# Antibody substitutions at the surface of YabP

The target was the sporulation protein YabP from Eubacteriales: MLQESSRPVTAHKLEMQNRNHVDLTGITEVVSFDNKEIELETIEGAVRFAGEDLHVKRLTLEKGEVELEGRICEIIYHESRKEKTAGGVLSRLFG

The starting binder was an antibody Fv: VH: QITLKESGPTLVKPTQTLTLTCTVSGFSLTYYFVHWIRQPPGKALEWLGVILGRGNTNYNAAFMSRLTITKDNSKNQVVLTMNNMDPVDTATYYCARQGSGGLALDYWGQGTLVTVSS VL: DIQMTQSPSSLSASVGDRVTITCKASQDISDDLAWYQQKPGKAPKLLIYDATSRETGVPDRFSGSGYGTDFTFTISSLQPEDIATYFCQQYYSSSWTFGQGTKLEIK

A model of the two together, with the target as the first chain:
């Protein structure tokens, strides 16, 4: 069992207003950002935002909170690659 | 008592590599981003780059070819490496933390003057 | 890159005067702007973030206003300890650019 983090894990939520303001919870890391693309890690997987004039407005990672602004064109979730290889077969072979 | 403190050499010869260490206290490098900024004597502040919680970086395009920022969260250290120093790189170098309410820089180190000369 | 242009580059004022410094962004930066005070030989200190919000512990004589491209920093009644250089800084884009600074002297 991995040691519990000192930070409480909240549910992941995504709320978007007018395709130009996004409030997120359950964020564990900001992976990268620039004006065209923002990538975040969440407790439900990685998410990538694509668009124009994207920027991080507010960032409170201790609470798992992020606010984004800009013109949002795409929102795409990715499954972790580790989740696909961490299945029972691999665990039994190495365990 | 949030603190940041820059340490490293104060004199560097042209073409040498500068390595500066920012030691932080009172906050977690997992949750807060650390920036490097420099200020040539009598001139404006220049943003150099930022390192994020898990170690991804974003650099000022003017410096990205010779700039590396790394960190060790468990040691509370952020390291700036700048290759091929030139006398125009003479400046006071600061590390600073991004603020909790926005991306403004709410705590700064005292700075360290680095002189680049023959 | 977003350029930040401050006016004036230097300023002399008397104790008790109202001081106004402006900062103009080369493009719309919403309210993603900070103001810093840098006393001689010291690191910058954050005074105002998000254009109008005063940082904790900053006296209420310091204020900021503006949105978009035109921003103003005001000291309502200048004090002797306010001798410093003042910088604006945008964080709208990932380039984090600073204004060139305004040197404030008391006369």
């Amino acid at each position: 069992m991995l040691q519990e983090s000192s930070r409480p894990v909240t549910a992941h939520k995504l709320e978007m207003q007018n395709r130009n303001h996004v409030d997120l919870t359950g964020i564990t890391e900001v992976v990268s950002f620039d004006n065209k693309e923002i990538e975040l890690e969440t407790i439900e997987g990685a998410v990538r935002f694509a668009g124009e004039d994207l920027h991080v407005k507010r960032l409170t990672l201790e609470k798992g909170e992020v606010e984004l602004e800009g013109r949002i064109c795409e929102i795409i979730y990715h499954e972790s690659r580790k989740e696909k290889t961490a299945g029972g077969v691999l665990s039994r072979l190495f365990g | 008592q949030i603190t940041l403190k820059e340490s490293g050499p104060t004199l560097v010869k042209p073409t040498q590599t500068l390595t500066l260490t920012c030691t932080v206290s009172g906050f977690s490098l997992t949750y807060y981003f650390v920036h490097w900024i420099r200020q040539p004597p009598g001139k404006a502040l220049e943003w150099l780059g930022v390192i994020l919680g898990r170690g991804n970086t974003n650099y000022n395009a003017a410096f990205m070819s010779r700039l590396t920022i790394t960190k060790d969260n468990s040691k509370n250290q952020v390291v700036l490496t700048m290759n091929n120093m030139d006398p125009v790189d003479t400046a006071t170098y600061y590390c600073a933390r991004q603020g909790s309410g926005g991306l403004a820089l709410d705590y700064w180190g005292q700075g360290t003057l680095v002189t680049v000369s023959s | 890159d977003i350029q930040m242009t401050q006016s004036p580059s230097s300023l002399s004022a008397s104790v008790g005067d109202r001081v106004t410094i402006t900062c103009k962004a080369s493009q719309d930066i919403s309210d993603d702007l900070a103001w810093y005070q840098q006393k001689p030989g010291k690191a910058p200190k954050l005074l105002i973030y998000d254009a109008t919000s005063r940082e904790t512990g900053v006296p209420d004589r310091f204020s900021g206003s503006g949105y978009g491209t035109d921003f103003t920093f005001t000291i309502s009644s200048l004090q002797p300890e306010d001798i410093a250089t003042y910088f604006c800084q945008q964080y709208y884009s990932s380039s984090w650019t600073f204004g060139q600074g305004t040197k404030l002297e008391i006369k």

The site lay mainly on target strands, spanning Glu29 to Asp34 and His55 to Thr60, with helical Leu61 and Glu62 alongside. It mixed hydrophobic side chains with charges of both signs.

The prefixes H: and L: mark the antibody's heavy and light chains, and unprefixed residues belong to the target. Numbering is sequential along each chain. Each variant was compared with the parent sequence, the best design up to that point. All structures and effects on binding were computed, so they are plausible estimates rather than measurements.

## 1. L:Tyr92

Threonine in place of L:Tyr92 scored level with the parent sequence and was not kept. The tyrosine had rested against target His55, which threonine only grazed. New contacts elsewhere, including a salt bridge from L:Asp50 to Lys57, may have compensated.

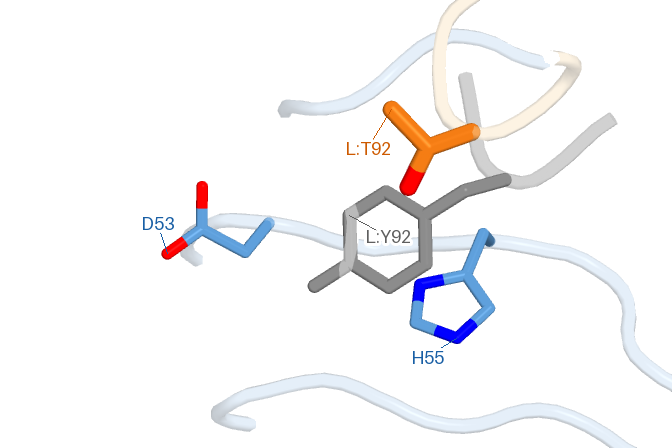
Threonine in place of L:Tyr92 near Asp53 and His55, with the old side chain gray, the new one orange and target residues blue. Throughout, dashed lines are the polar contacts of just the one model drawn; the discussion ignores those that don't recur across predictions.

## 2. H:Tyr31 and L:Ser93

With glycine in place of H:Tyr31 and leucine in place of L:Ser93, predicted affinity decreased, and both were dropped. Leucine reached target Asp53 and His55, but glycine gave up most of the tyrosine's contact with Leu61 and Glu62, and the pose shifted. Losing the ring may have outweighed the gain, though neither substitution was tested alone.

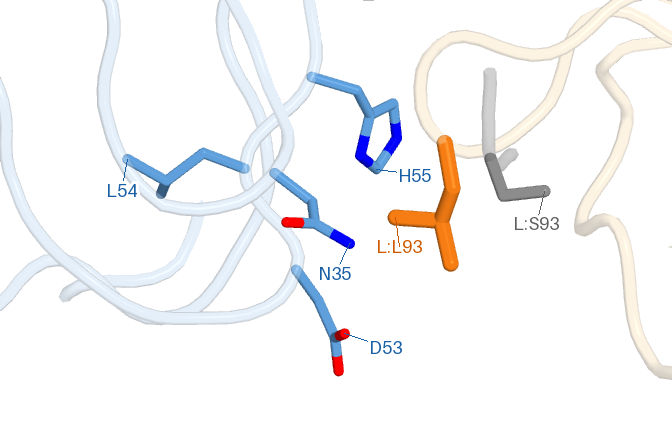
Leucine in place of L:Ser93, with target Asn35, Asp53, Leu54 and His55.

## 3. L:Tyr92

Isoleucine in place of L:Tyr92 had a neutral predicted effect, and the parent sequence stood. Isoleucine lay against target His55 as tyrosine had, suggesting that this contact did not require an aromatic ring.

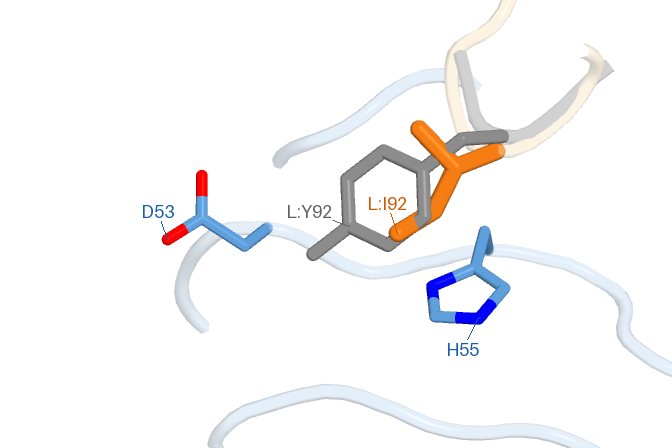
Isoleucine in place of L:Tyr92, with target Asp53 and His55.

## 4. H:Leu103 and L:Tyr92

Asparagine in place of H:Leu103, with proline in place of L:Tyr92, scored about the same and was not adopted. Leucine's hydrophobic contacts with target Val56 and Leu59 gave way to a hydrogen bond to the Val56 backbone, while proline only brushed His55. The polar bond may have offset the lost packing.

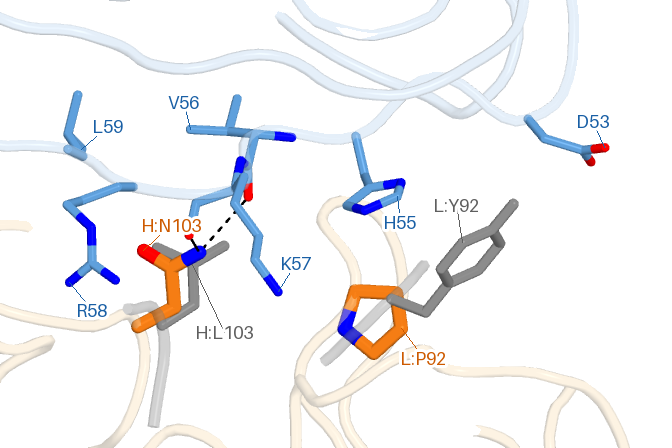
Asparagine in place of H:Leu103 and proline in place of L:Tyr92, with target Asp53 and His55 through Leu59.

## 5. H:Tyr31 and H:Tyr32

The variant with alanine in place of H:Tyr31 and leucine in place of H:Tyr32 was inferior by the score and was discarded. Alanine scarcely reached target Leu61, and leucine lost the hydrogen bond and packing that H:Tyr32 had made with Glu62. As in variant 2, reduced coverage of the helix was a plausible cause.

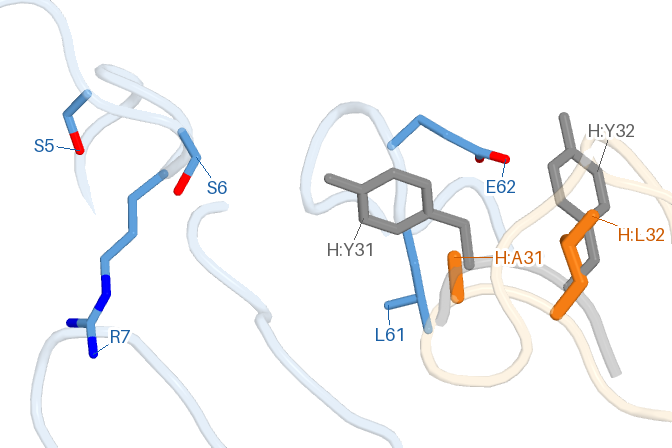
Alanine in place of H:Tyr31 and leucine in place of H:Tyr32, with target Arg7, Leu61 and Glu62.

## 6. L:Ser94

Alanine in place of L:Ser94 left predicted affinity essentially unchanged, so serine stayed. Contact with target Phe33 became fainter, which suggested that the serine hydroxyl contributed little.

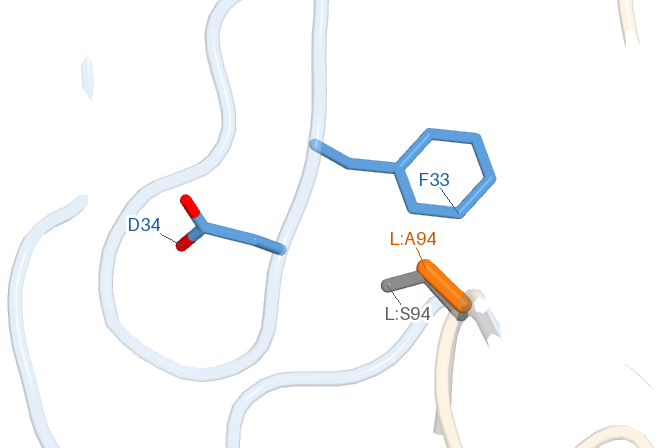
Alanine in place of L:Ser94, with target Phe33 and Asp34.

## 7. H:Tyr31 and H:Gly101

Phenylalanine in place of H:Tyr31, with proline in place of H:Gly101, scored above the parent sequence, and both were carried forward. Phenylalanine preserved the ring contacts with target Leu61 and Glu62. Where glycine had only skimmed the surface, proline pressed against Arg58 and formed a main-chain hydrogen bond with the Leu59 backbone. Neighbouring H:Ser100 now bonded through its side chain to Thr60 and the Leu59 backbone.

Proline restricts backbone motion and may have settled the loop against the strand, although its share of the gain could not be separated from phenylalanine's.

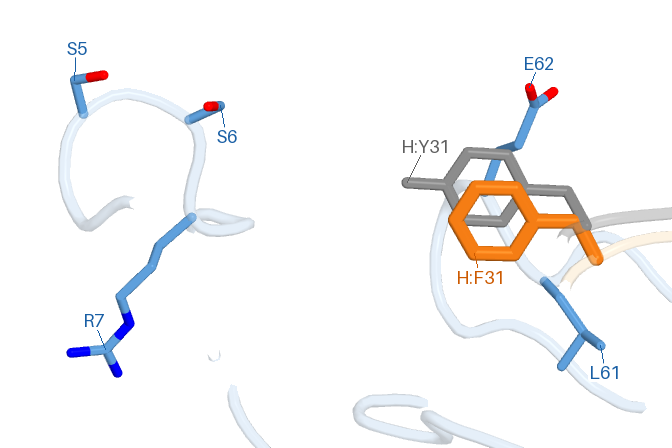
Phenylalanine in place of H:Tyr31, with target Arg7, Leu61 and Glu62.

## 8. H:Phe33

Methionine in place of H:Phe33 scored far below the parent sequence and was rejected. The ring had nestled among target Val30, Phe33 and Leu59, whereas methionine made only glancing contact with Val30 and Leu59. Hydrophobic character alone was apparently insufficient: a slender, flexible chain seemed unable to replace the broad ring.

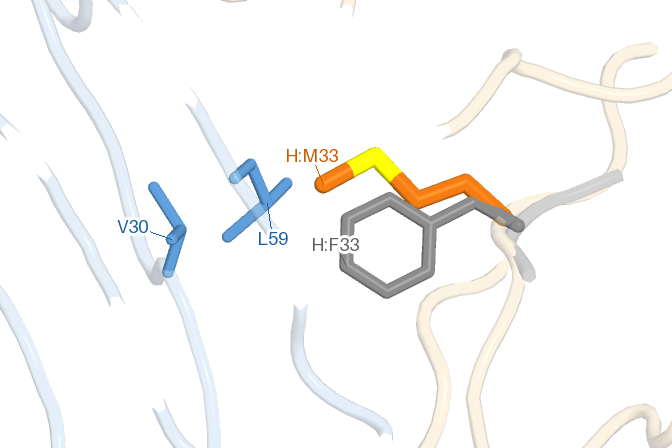
Methionine in place of H:Phe33 near target Val30 and Leu59, with the old binder laid onto the new pose.

## 9. H:Phe31 and H:Ser100

Arginine in place of H:Phe31 and methionine in place of H:Ser100 had a negative predicted effect, and neither was retained. Arginine still lay along target Leu61 and Glu62 and added a hydrogen bond to the Leu61 backbone. Methionine touched Leu59 and Thr60 but lacked serine's hydrogen bonds to them. Losing those bonds was a plausible cost, though arginine could also have contributed.

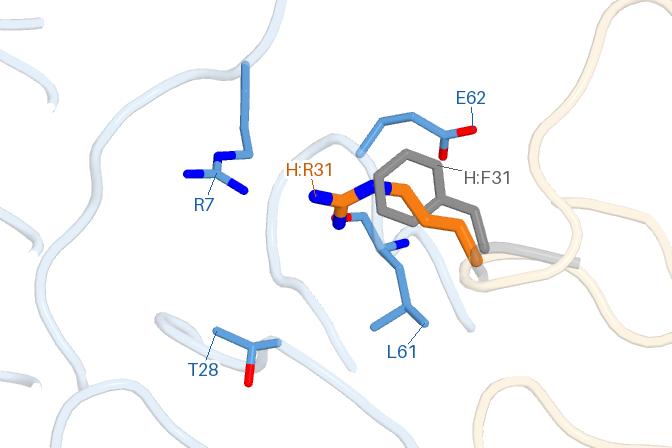
Arginine in place of H:Phe31, with target Arg7, Thr28, Leu61 and Glu62.

## 10. L:Asp31 and L:Asp32

With glutamate in place of L:Asp31 and lysine in place of L:Asp32, predicted affinity decreased, so both aspartates remained. Each had formed a salt bridge with target Lys57. Glutamate kept its bridge but approached acidic Glu69, while the new lysine put a positive charge beside Lys57. The bridge from L:Asp50 to Arg58 also disappeared. Poorer charge matching probably explained the decline.

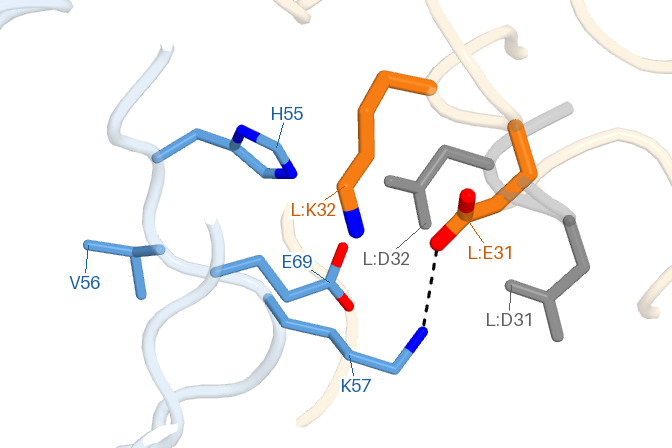
Glutamate in place of L:Asp31 and lysine in place of L:Asp32, with target His55, Lys57 and Glu69.

## 11. H:Arg54 and L:Ser30

The variant with alanine in place of H:Arg54 and glutamate in place of L:Ser30 was superior by the score and became the parent sequence. Alanine sat against target Val31, giving up arginine's contacts with Glu29 and its salt bridge with Glu41. Glutamate turned serine's hydrogen bond with Lys57 into a salt bridge, despite lying near Glu69.

Exposed salt bridges compete with water, so the arginine may have been worth less than its contacts implied. Either substitution, or both, could have supplied the gain.

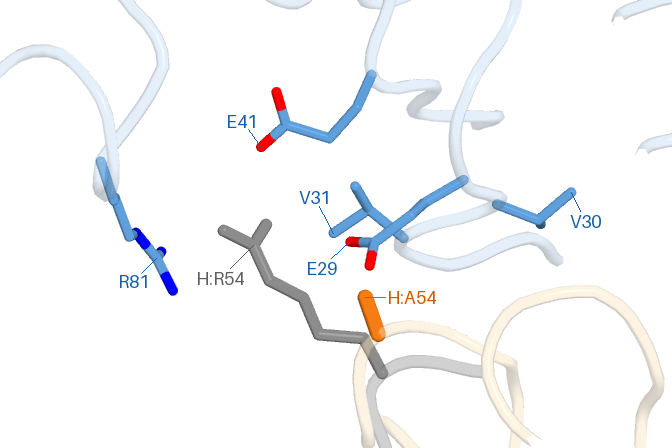
Alanine in place of H:Arg54, with target Glu29, Val31 and Glu41.

## 12. H:Ala54 and H:Pro101

Arginine in place of H:Ala54, with glutamate in place of H:Pro101, scored below the parent sequence and was set aside. Arginine formed salt bridges with target Glu29 and Glu41, as did glutamate with Arg58. However, proline's packing was lost, along with the hydrogen bonds from H:Pro101 and H:Ser100 to the Leu59 backbone. The loop's fit may have mattered more than the added charge pairs.

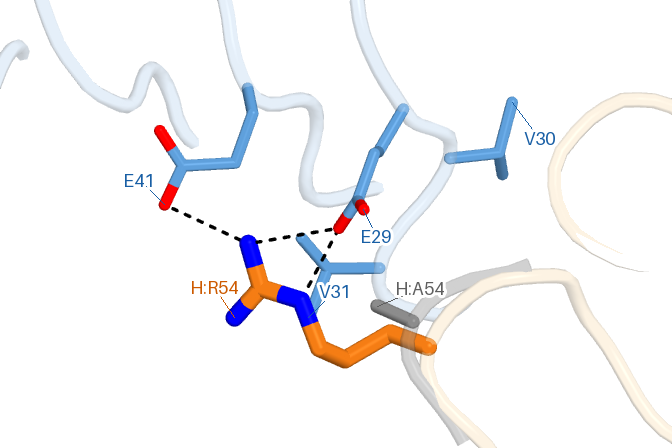
Arginine in place of H:Ala54, with target Glu29, Val30, Val31 and Glu41.

## 13. H:Leu103

For valine in place of H:Leu103, the predicted effect was strongly negative, and leucine stayed. Leucine had contacted target Val56 and Leu59, but the variant could not be placed reliably, leaving its contacts unknown. Leucine and the asparagine tolerated in variant 4 both branch farther from the backbone than valine, so shape or reach was a tentative explanation.

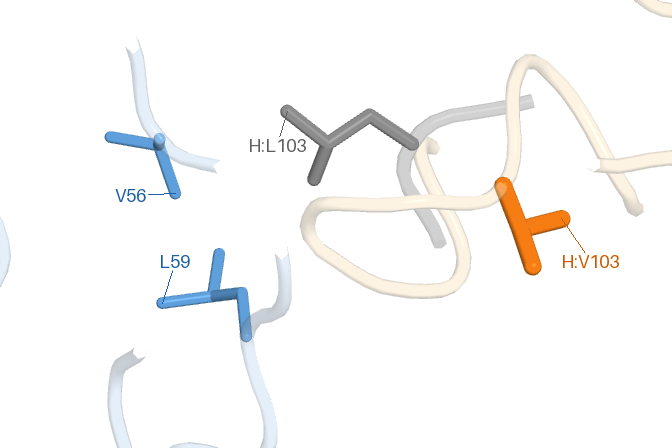
Valine in place of H:Leu103 near target Val56 and Leu59, with the variant laid onto the earlier design's pose.

## 14. H:Thr30

Asparagine in place of H:Thr30 made no clear difference to the score and was not taken forward. Threonine's contact with target Glu29 was exchanged for a faint one with Leu61, suggesting a peripheral position.

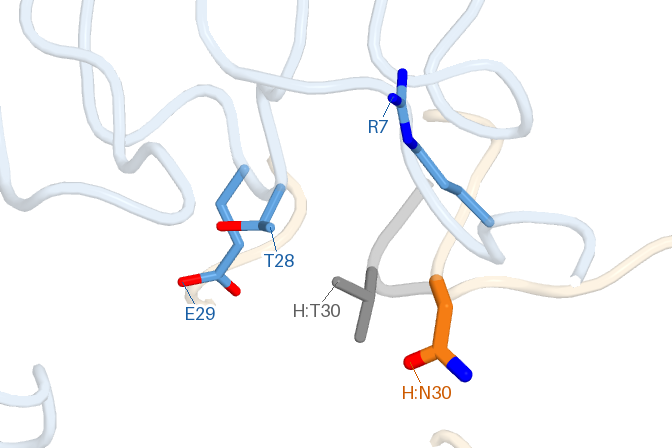
Asparagine in place of H:Thr30, with target Arg7, Thr28 and Glu29.

## 15. H:Gly102

With threonine in place of H:Gly102, predicted affinity increased, and the substitution joined the parent sequence. Neither residue touched the target consistently. Elsewhere, H:Phe33 gained contact with Leu61, while H:Thr30 lost Glu29 and H:Tyr32 lost Glu62. These contacts did not explain the gain, though an effect on loop shape was possible.

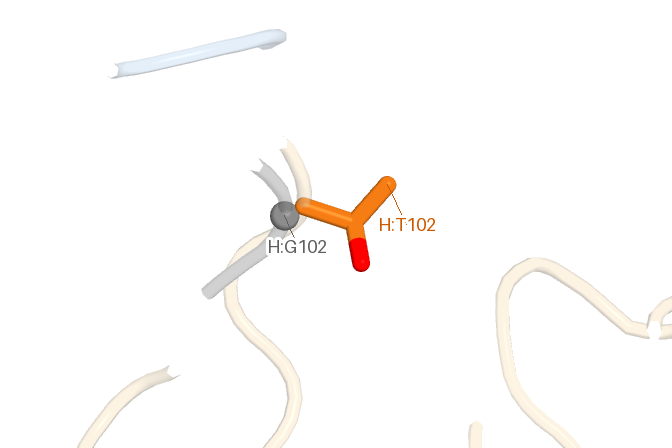
Threonine in place of H:Gly102, with no target residue near enough to draw.

## 16. L:Ser94

Asparagine in place of L:Ser94 scored on a par with the parent sequence and was not kept. It maintained contact with target Phe33 and Asp34 and gained a hydrogen bond to the Phe33 backbone. H:Asn58 lost its own bond to that backbone, so the changes may have cancelled.

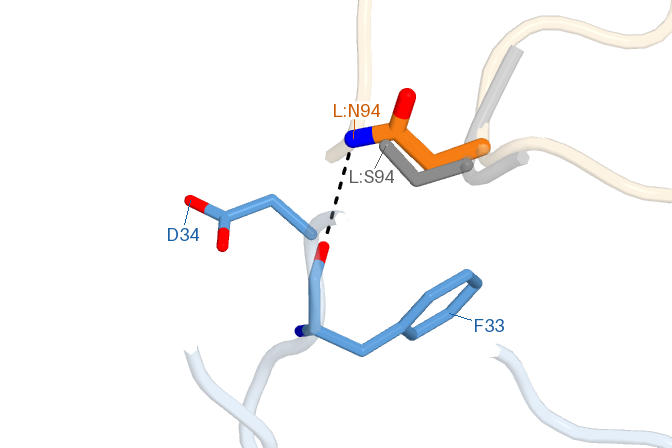
Asparagine in place of L:Ser94, with target Phe33 and Asp34.

## The final design

Variant 15 was the best overall and scored far above the starting design: VH: QITLKESGPTLVKPTQTLTLTCTVSGFSLTFYFVHWIRQPPGKALEWLGVILGAGNTNYNAAFMSRLTITKDNSKNQVVLTMNNMDPVDTATYYCARQGSPTLALDYWGQGTLVTVSS VL: DIQMTQSPSSLSASVGDRVTITCKASQDIEDDLAWYQQKPGKAPKLLIYDATSRETGVPDRFSGSGYGTDFTFTISSLQPEDIATYFCQQYYSSSWTFGQGTKLEIK

It carried phenylalanine in place of H:Tyr31, alanine in place of H:Arg54, proline in place of H:Gly101, threonine in place of H:Gly102 and glutamate in place of L:Ser30. Its interface was predicted with confidence.

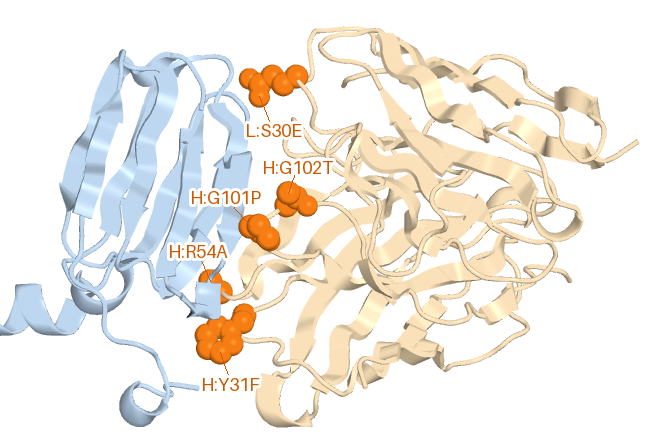
The final complex, with the target pale blue, the binder pale orange and side chains that differ from the start as orange spheres.

## What YabP wants from a binder

The predictions favored well-fitted cover for the target's hydrophobic residues. The clearest cases were aromatic H:Phe33 against Val30, Leu59 and Leu61, and H:Leu103 against Val56. H:Leu52 and L:Trp96, never varied, covered target Phe33. A ring such as H:Phe31 seemed to suit Leu61 and Glu62, although that evidence came from paired substitutions.

Along Arg58 to Thr60, the preferred loop combined the small hydroxyl of H:Ser100, rigid H:Pro101 and, for unclear reasons, H:Thr102. Around Lys57, the favored design presented acidic L:Glu30, L:Asp31 and L:Asp32. Small H:Ala54 sufficed near Glu29, while H:Thr30, L:Tyr92 and L:Ser94 tolerated the replacements tried without benefit.

The predictions argued most strongly against methionine in place of H:Phe33 and valine in place of H:Leu103. Less directly, they discouraged stripping the rings from beside the helix, placing positive charge next to Lys57, and trading hydrogen bonds with the Leu59 backbone for bulk or extra salt bridges.